Engineer: The target is a DUF4174 domain-containing protein from an unclassified Caballeronia, possibly just one domain of it, and the binder is a helical minibinder of 72 residues.

Target sequence: MNRYLIPATVAASLLLGVINTSQAAGSAAISSIEQYTWHKRLLVVFADDVSSAALAKQRASVQDASDGYTQRDLQVIEVIGNDVQGASDSADALRRRYGVKPGAFRAVLVGKDGGVKLESREPIASRELFTTIDGMPMRKQEAAGNAPKS

Starting binder sequence: SEEYERIVKELFEEFEELSEKMKRRKVSAEEARKILHKYFREKLKGVPEKIKEEIFLEFYLRFEKLEEELEQ

Folding the sequences together gives this model.
């Protein structure tokens, strides 16, 4: 007695493969502020345009101390007019987040916890940045030999 | 203070839930960090920055340890 009458009703799935154009390829490696949290400290620099003298001074300070930035996981983000370098957030979103008026110069130090640690209407010297970071519990833990690599 | 102790307890409860989801691969480490950090912003309003920094370090070390264990 054969009771294996298997219905060959293949549900005719109209597999209309709508090509899901998930263009995941080629996305910038730049992260949002939220994605930097836990991983990077941030120096967020706001300027009106590329000709800002305060911006030039801040850039020179960064260049002169670049090893110290690397050692402290200190990422630089520049918001110049409507252009953002170093983060995927919009200029408007970053200005709102840190309370910066359009056209104003501002330098903001943000910890790995996402908290603002320094804010200045003038360029912040690297000595002040590093002194502030080096006083934080996270940095003291890092310096105490909890090195990530051999 | 007793208020900070309650907040930290709530954060630990959230961390434990996220930890279990990570162990079961229901969330990634990055997703778990985002969720807990959002909870930080909600619960730590008005807490002095120095206290926030100490709390953050506590959970940072716990996430690093958990991730290290899961890589094995």
């Amino acid at each position: 007695m054969n009771r294996y009458l298997i219905p060959a009703t293949v549900a005719a799935s109209l597999l209309l493969g709508v090509i899901n154009t998930s263009q995941a390829a080629g996305s910038a490696a730049i992260s949002s502020i939220e994605q930097y949290t836990w991983h990077k400290r941030l120096l967020v620099v706001f300027a009106d345009d590329v000709s800002s003298a305060a911006l030039a001074k801040q850039r020179a300070s960064v260049q002169d101390a670049s090893d110290g930035y690397t050692q402290r996981d200190l990422q630089v983000i520049e918001v110049i007019g409507n252009d953002v370098q170093g983060a995927s957030d919009s200029a408007d979103a970053l200005r709102r987040r840190y309370g910066v008026k359009p056209g104003a110069f501002r330098a903001v130090l943000v910890g790995k916890d996402g908290g603002v640690k320094l804010e200045s209407r003038e360029p912040i010297a690297s000595r002040e940045l590093f002194t502030t970071i080096d006083g934080m519990p996270m940095r003291k833990q890092e310096a105490a030999g909890n090195a990530p690599k051999s | 203070s007793e208020e900070y102790e309650r907040i930290v307890k709530e954060l630990f409860e959230e961390f434990e839930e996220l930890s279990e989801k990570m162990k079961r691969r229901k969330v990634s480490a990055e997703e778990a960090r985002k969720i807990l950090h959002k909870y930080f912003r909600e619960k730590l309003k008005g807490v002095p920055e120095k206290i926030k920094e100490e709390i953050f370090l506590e959970f940072y070390l716990r996430f690093e340890k958990l991730e290290e264990e899961l890589e094995q």

Where do they meet?

Analyst: The target's site combines E34 and the loop residues T37, W38 and H39; a loop from K112 to G115, with K117 on a nearby strand; and M136, P137, M138 and Q141. The binder faces it with helices 2 and 3. All structures and binding effects discussed here are computed rather than measured.

Engineer: Each design mutates the best binder so far, the parent. What happens with K to M at position 34 and L to A at position 57?

Analyst: Binder K34 has no steady target contact, while L57 rests against the target's P137, M138 and Q141. The modelled interface deteriorates sharply, and no reliable bound arrangement emerges. Alanine probably leaves a gap where leucine covers that patch, though the two mutations cannot be judged separately.

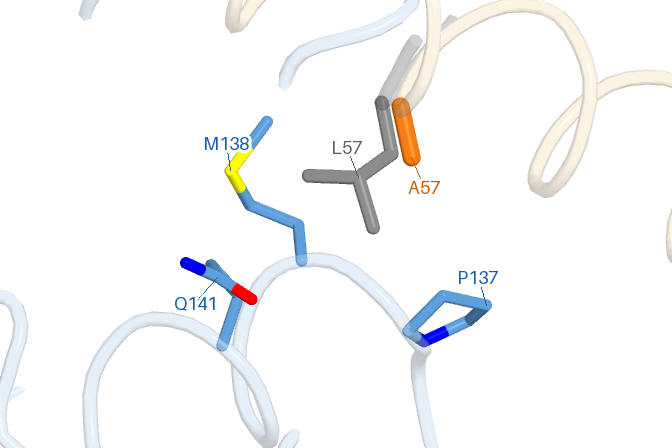
L to A at position 57 beside target P137, M138 and Q141, with the old side chain gray, the new one orange and target residues blue. Here and below, any dashes link polar atoms that lie close in one sampled model; the description keeps to bonds found in a majority of the models.

Engineer: What about E to I at position 53?

Analyst: Binder E53, on helix 3, forms a salt bridge with target K117, touches M136 and P137, and lies near the like-charged D113. The mutation is predicted to weaken binding greatly. The binder can no longer be placed with confidence, suggesting that the salt bridge is worth more than any relief from repulsion.

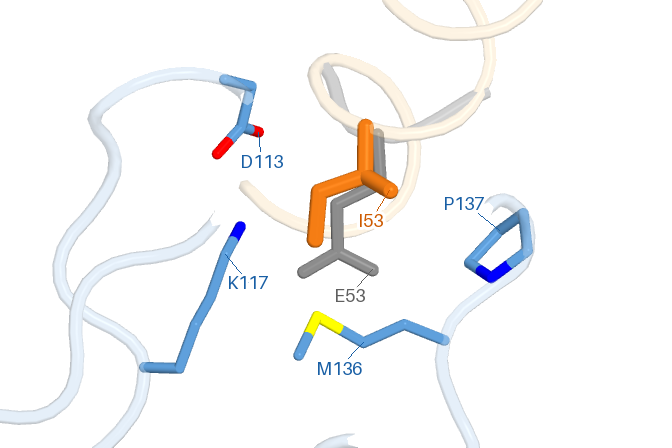
E to I at position 53, laid onto the parent's pose beside target D113, K117, M136 and P137.

Engineer: And F to R at position 56?

Analyst: Binder F56 nestles among the target's W38, K112, D113 and M138, linking the parts of the site. This design is far inferior by the score and has no dependable pose. Arginine could in principle pair with target D113, but the spot appears to need a nonpolar ring more than a charge.

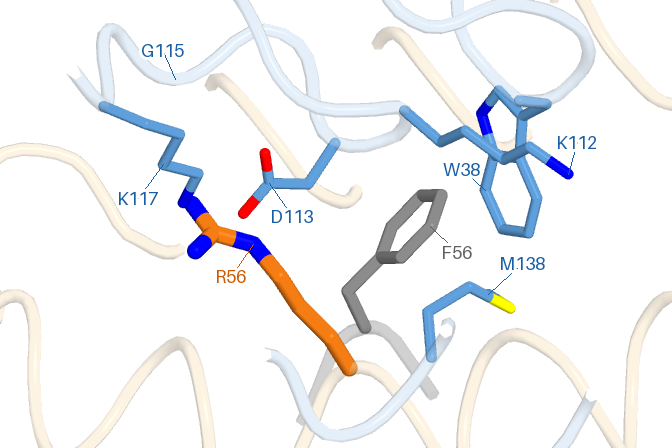
F to R at position 56, overlaid among target W38, K112, D113 and M138.

Engineer: How does E to L at position 53 fare with Y to Q at position 60?

Analyst: Binder E53 holds that salt bridge to target K117, and Y60 lies against target W38 and M138. The modelled interface deteriorates severely, leaving the binder's placement uncertain. Losing the charge may suffice, as with isoleucine, and removing the aromatic ring may add to the damage.

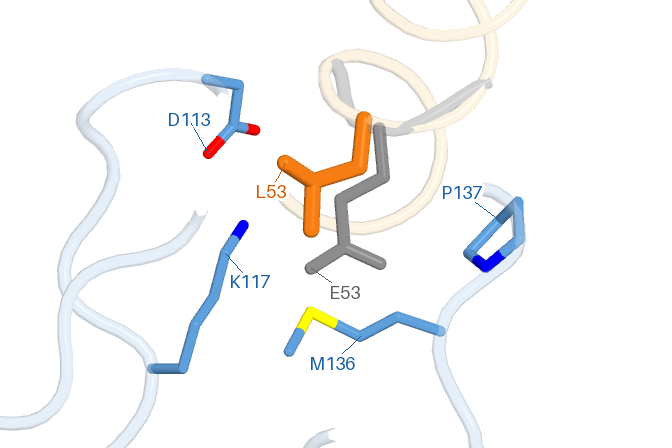
E to L at position 53, overlaid near target D113, K117, M136 and P137.

Engineer: What does K to L at position 21 do?

Analyst: Binder K21, on helix 1, makes no lasting contact with the target. The modelled interface improves, and this design becomes the parent. L21 meets target L15, a nonpolar pairing that plausibly explains the gain. The pose also shifts: binder R33 gains hydrogen bonds to the backbone of target E34 and T37, and binder H37 trades its bond to target D113 for one to W38. Binder E30 loses its bond to target H39, and binder L61 leaves target Q141.

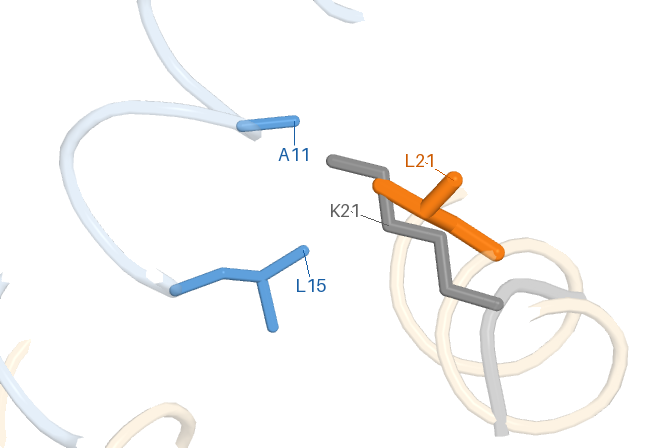
K to L at position 21, shown in the new pose with target A11 and L15.

Engineer: With L21 in place, what about H to K at position 37 and Y to V at position 60?

Analyst: Binder H37 touches target T37 and hydrogen-bonds to W38, while binder Y60 covers target W38 and M138. Predicted binding is much weaker, with no trustworthy pose. Both mutations take a ring away from the target's tryptophan, so either could be responsible.

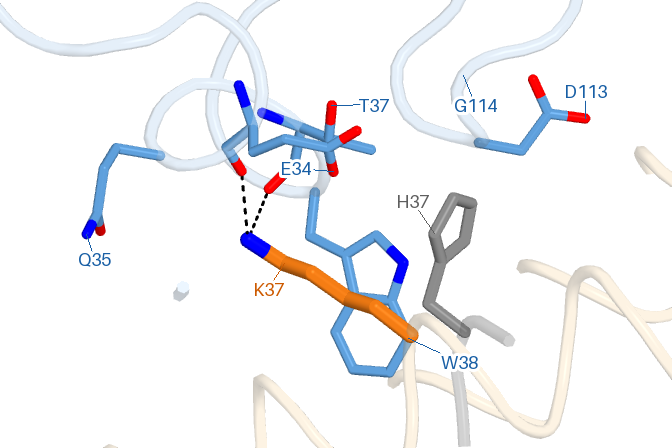
H to K at position 37 near target E34, T37, W38 and D113.

Engineer: What comes of E to K at position 17 with F to W at position 40?

Analyst: Binder E17 only grazes target I6, and binder F40 only grazes target D113. The design is superior by the score, so both mutations join L21 in the parent. K17 has no steady partner, whereas W40 settles against target D113. In the shifted pose, binder E30 and H37 regain their bonds to target H39 and the D113 backbone. Binder R33 now bonds through its own backbone to target W38, releasing E34 and T37, and binder L21 leaves target L15. The larger ring is a plausible contributor, but neither mutation is tested alone.

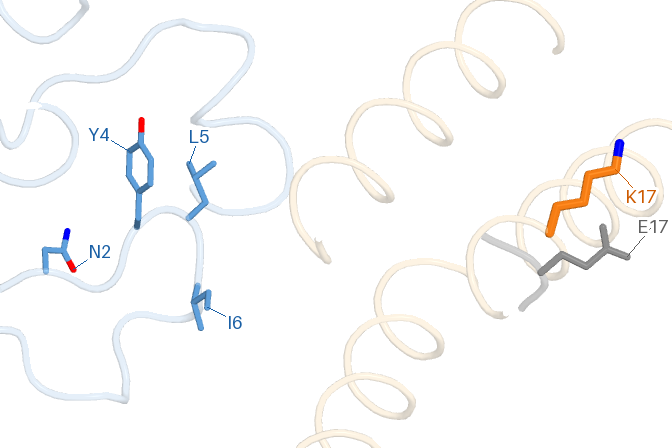
E to K at position 17, with target N2, Y4, L5 and I6.

Engineer: And E to K at position 31?

Analyst: Binder E31 sits on helix 2 without a regular target partner. The modelled interface is essentially unchanged, and the parent stays. Lysine finds no partner either, which probably explains why reversing the charge matters so little.

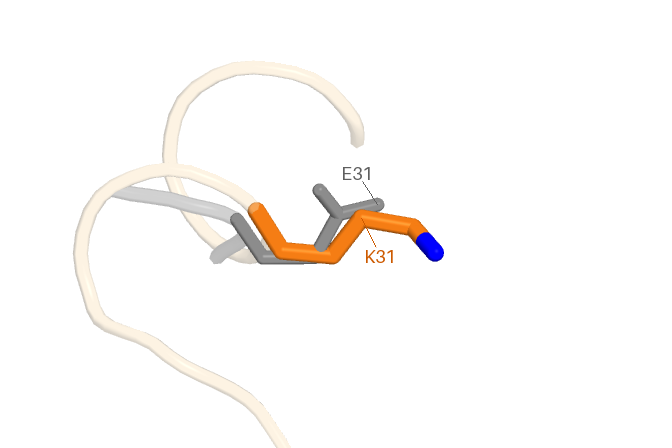
E to K at position 31, with no target residue close enough to draw.

Engineer: How about E to L at position 30 and F to E at position 63?

Analyst: Binder E30 hydrogen-bonds to target H39, and binder F63 leans on target W38. The pair is predicted to weaken binding drastically, and no clear pose results. Leucine's side chain cannot make that bond, and glutamate puts a charge where a ring meets the tryptophan. Either could account for the loss.

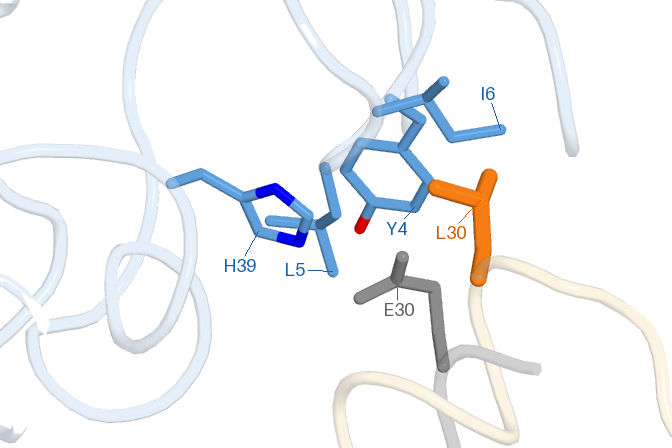
E to L at position 30, overlaid near target Y4, L5, I6 and H39.

Engineer: What about E to G at position 30 with E to R at position 64?

Analyst: Binder E30 has its bond to target H39, while binder E64 has no consistent contact. By the score, this design is greatly inferior. G30 holds nothing, R64 just brushes target P148, and the pose shifts, separating binder K34, H37 and F59 from their packing partners, target E34, D113 and W38. Glycine may loosen helix 2 besides removing the bond, though its effect is not isolated.

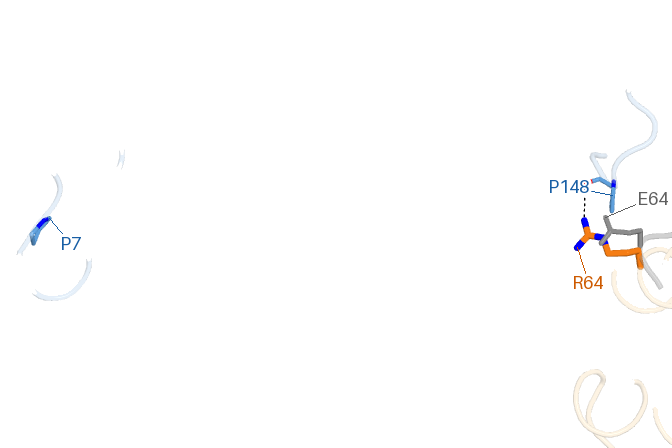
E to R at position 64, with target P7 and P148.

Engineer: What happens with Y to F at position 60?

Analyst: Binder Y60 lies against target W38 and M138. The modelled interface deteriorates, plainly but not drastically. F60 keeps both partners, yet the binder shifts: its L36 and W40 move onto target W38, while its R33 leaves that residue and its E30 loses target H39. The hydroxyl may help set the pose, although no specific bond shows how.

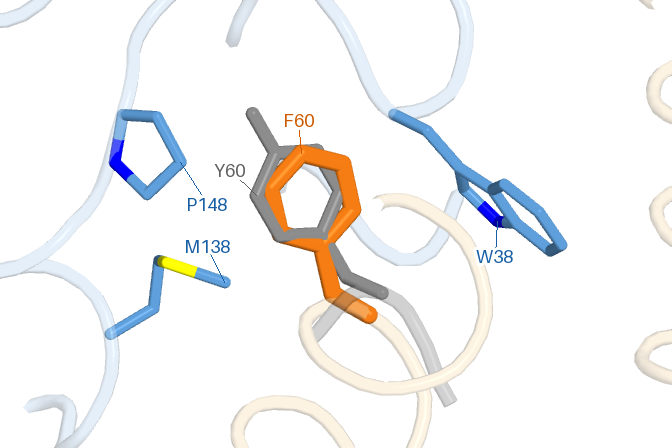
Y to F at position 60, shown in the new pose with target W38, M138 and P148.

Engineer: And L to F at position 36?

Analyst: Binder L36, on helix 2, scarcely reaches target W38. The design is about level with the parent by the score and is not kept. F36 makes fuller contact with the tryptophan, but binder F59 loses it and binder H37 stops packing against target D113. The gain and losses may cancel.

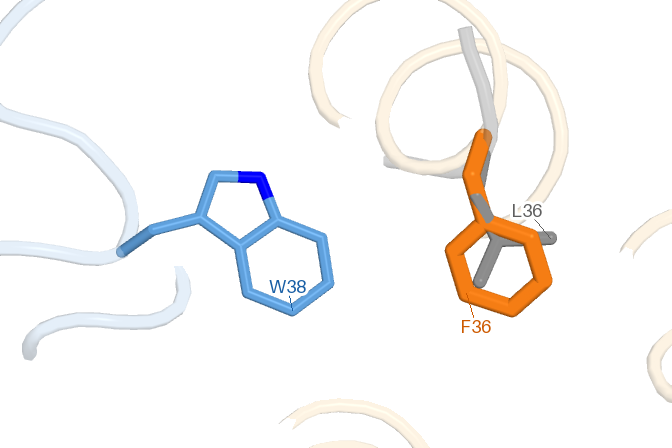
L to F at position 36 beside target W38.

Engineer: What does R to K at position 33 do?

Analyst: Binder R33 lies along target W38 and hydrogen-bonds to it through the binder's backbone. Predicted binding stays about the same, and the parent keeps arginine. Despite a shift that parts binder K34 from target E34, lysine preserves both interactions, so another long, positive side chain seems to serve.

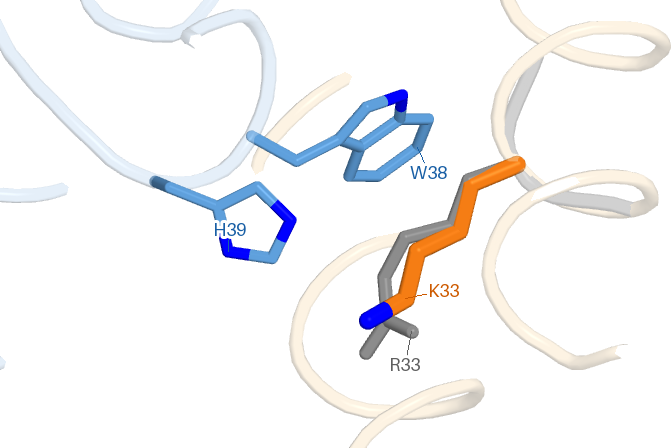
R to K at position 33, shown in the new pose with target W38 and H39.

Engineer: And R to S at position 33?

Analyst: The starting point is the same arginine against target W38. Here the modelled interface deteriorates heavily, with no convincing placement. Serine retains the backbone needed for the hydrogen bond, so the comparison with lysine suggests that side-chain length, positive charge or both are what count.

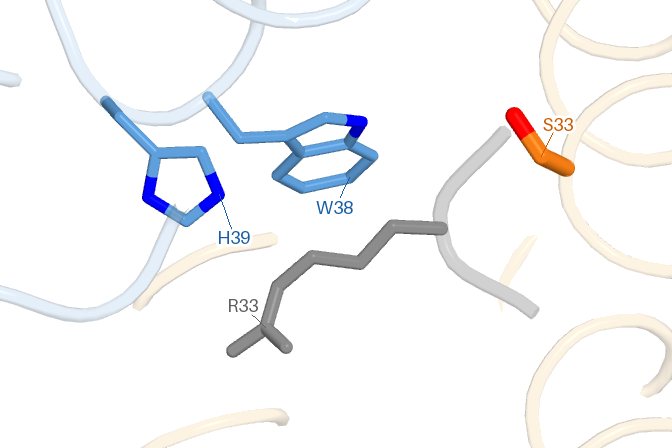
R to S at position 33, overlaid beside target W38 and H39.

Engineer: How does L to F at position 36 fare alongside F to W at position 63?

Analyst: Binder L36 skims target W38, and binder F63 sits against it. This combination is predicted to weaken binding substantially. Both new rings contact the tryptophan, as does binder W40, but binder R33 loses its hold there and binder E30 loses target H39. Since F36 alone is neutral, the likely cause is W63 or crowding from the two together.

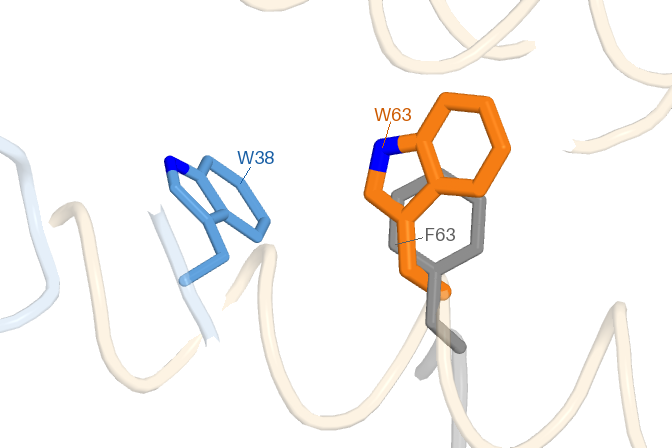
F to W at position 63 beside target W38.

Engineer: What about Y to R at position 4?

Analyst: The binder's Y4, on helix 1, has no stable contact with the target. The design is markedly inferior by the score. R4 has none either, yet the pose shifts and binder E30 and R33 lose their hydrogen bonds to target H39 and W38. Direct contacts do not explain this; tyrosine may support the binder's own fold.

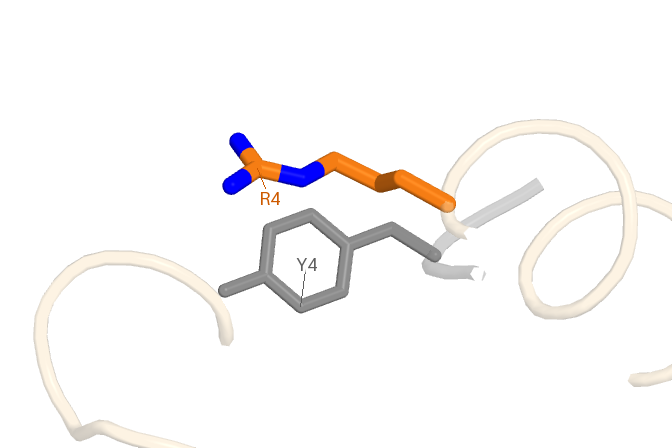
Y to R at position 4, shown in the new pose with no target residue close enough to draw.

Engineer: And R to K at position 24?

Analyst: Binder R24, also on helix 1, lacks a steady target partner. The modelled interface deteriorates by a wide margin. K24 finds no partner, but the binder moves, its H37 bonding to target E34 while its E30 and R33 lose their hydrogen bonds. The contacts leave unexplained why so mild a mutation moves it.

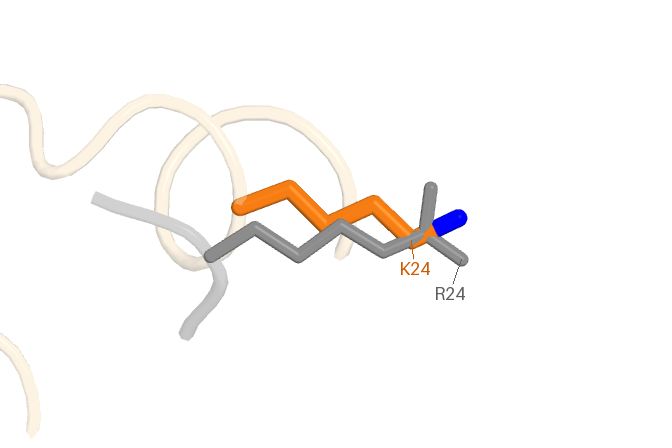
R to K at position 24, shown in the new pose with no target residue near enough to include.

Engineer: Which design is best overall?

Analyst: The one carrying K to L at position 21, E to K at position 17 and F to W at position 40. It is far superior to the start by the score, and its interface is confidently predicted.

Final sequence: SEEYERIVKELFEEFEKLSELMKRRKVSAEEARKILHKYWREKLKGVPEKIKEEIFLEFYLRFEKLEEELEQ

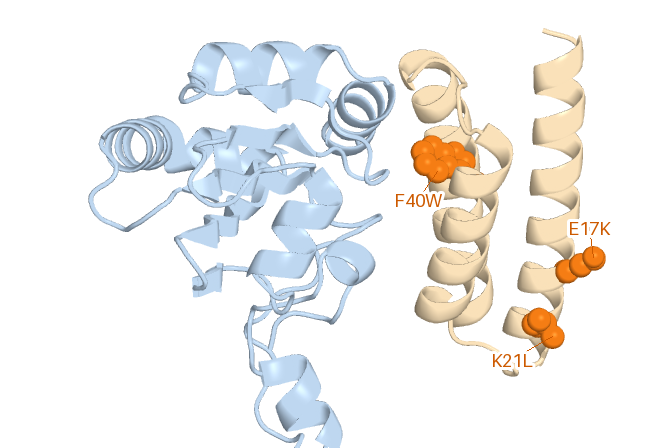
The whole final complex, with the target pale blue, the binder pale orange and side chains that differ from the start as orange spheres.

Engineer: So what does this target want from a binder?

Analyst: The predictions favor a largely aromatic surface around target W38 and M138, supplied by binder F56, F59, Y60 and F63, with L57 covering target P137. Single mutations support a ring at position 56, tyrosine over phenylalanine at 60, glutamate at 53 to pair with target K117, and arginine or lysine at 33.

They also favor leucine at 21, although its target contact does not persist, and W40 against target D113, introduced together with K17. Binder E30 and H37 add hydrogen bonds to target H39 and the D113 backbone, but like L57 and F63, they are mutated only in pairs.

The predictions disfavor aliphatic residues at 53, arginine at 56, a short side chain at 33, and enlarging 36 and 63 together. They also favor keeping binder Y4 and R24, since a residue without target contacts can still matter to the modelled interface.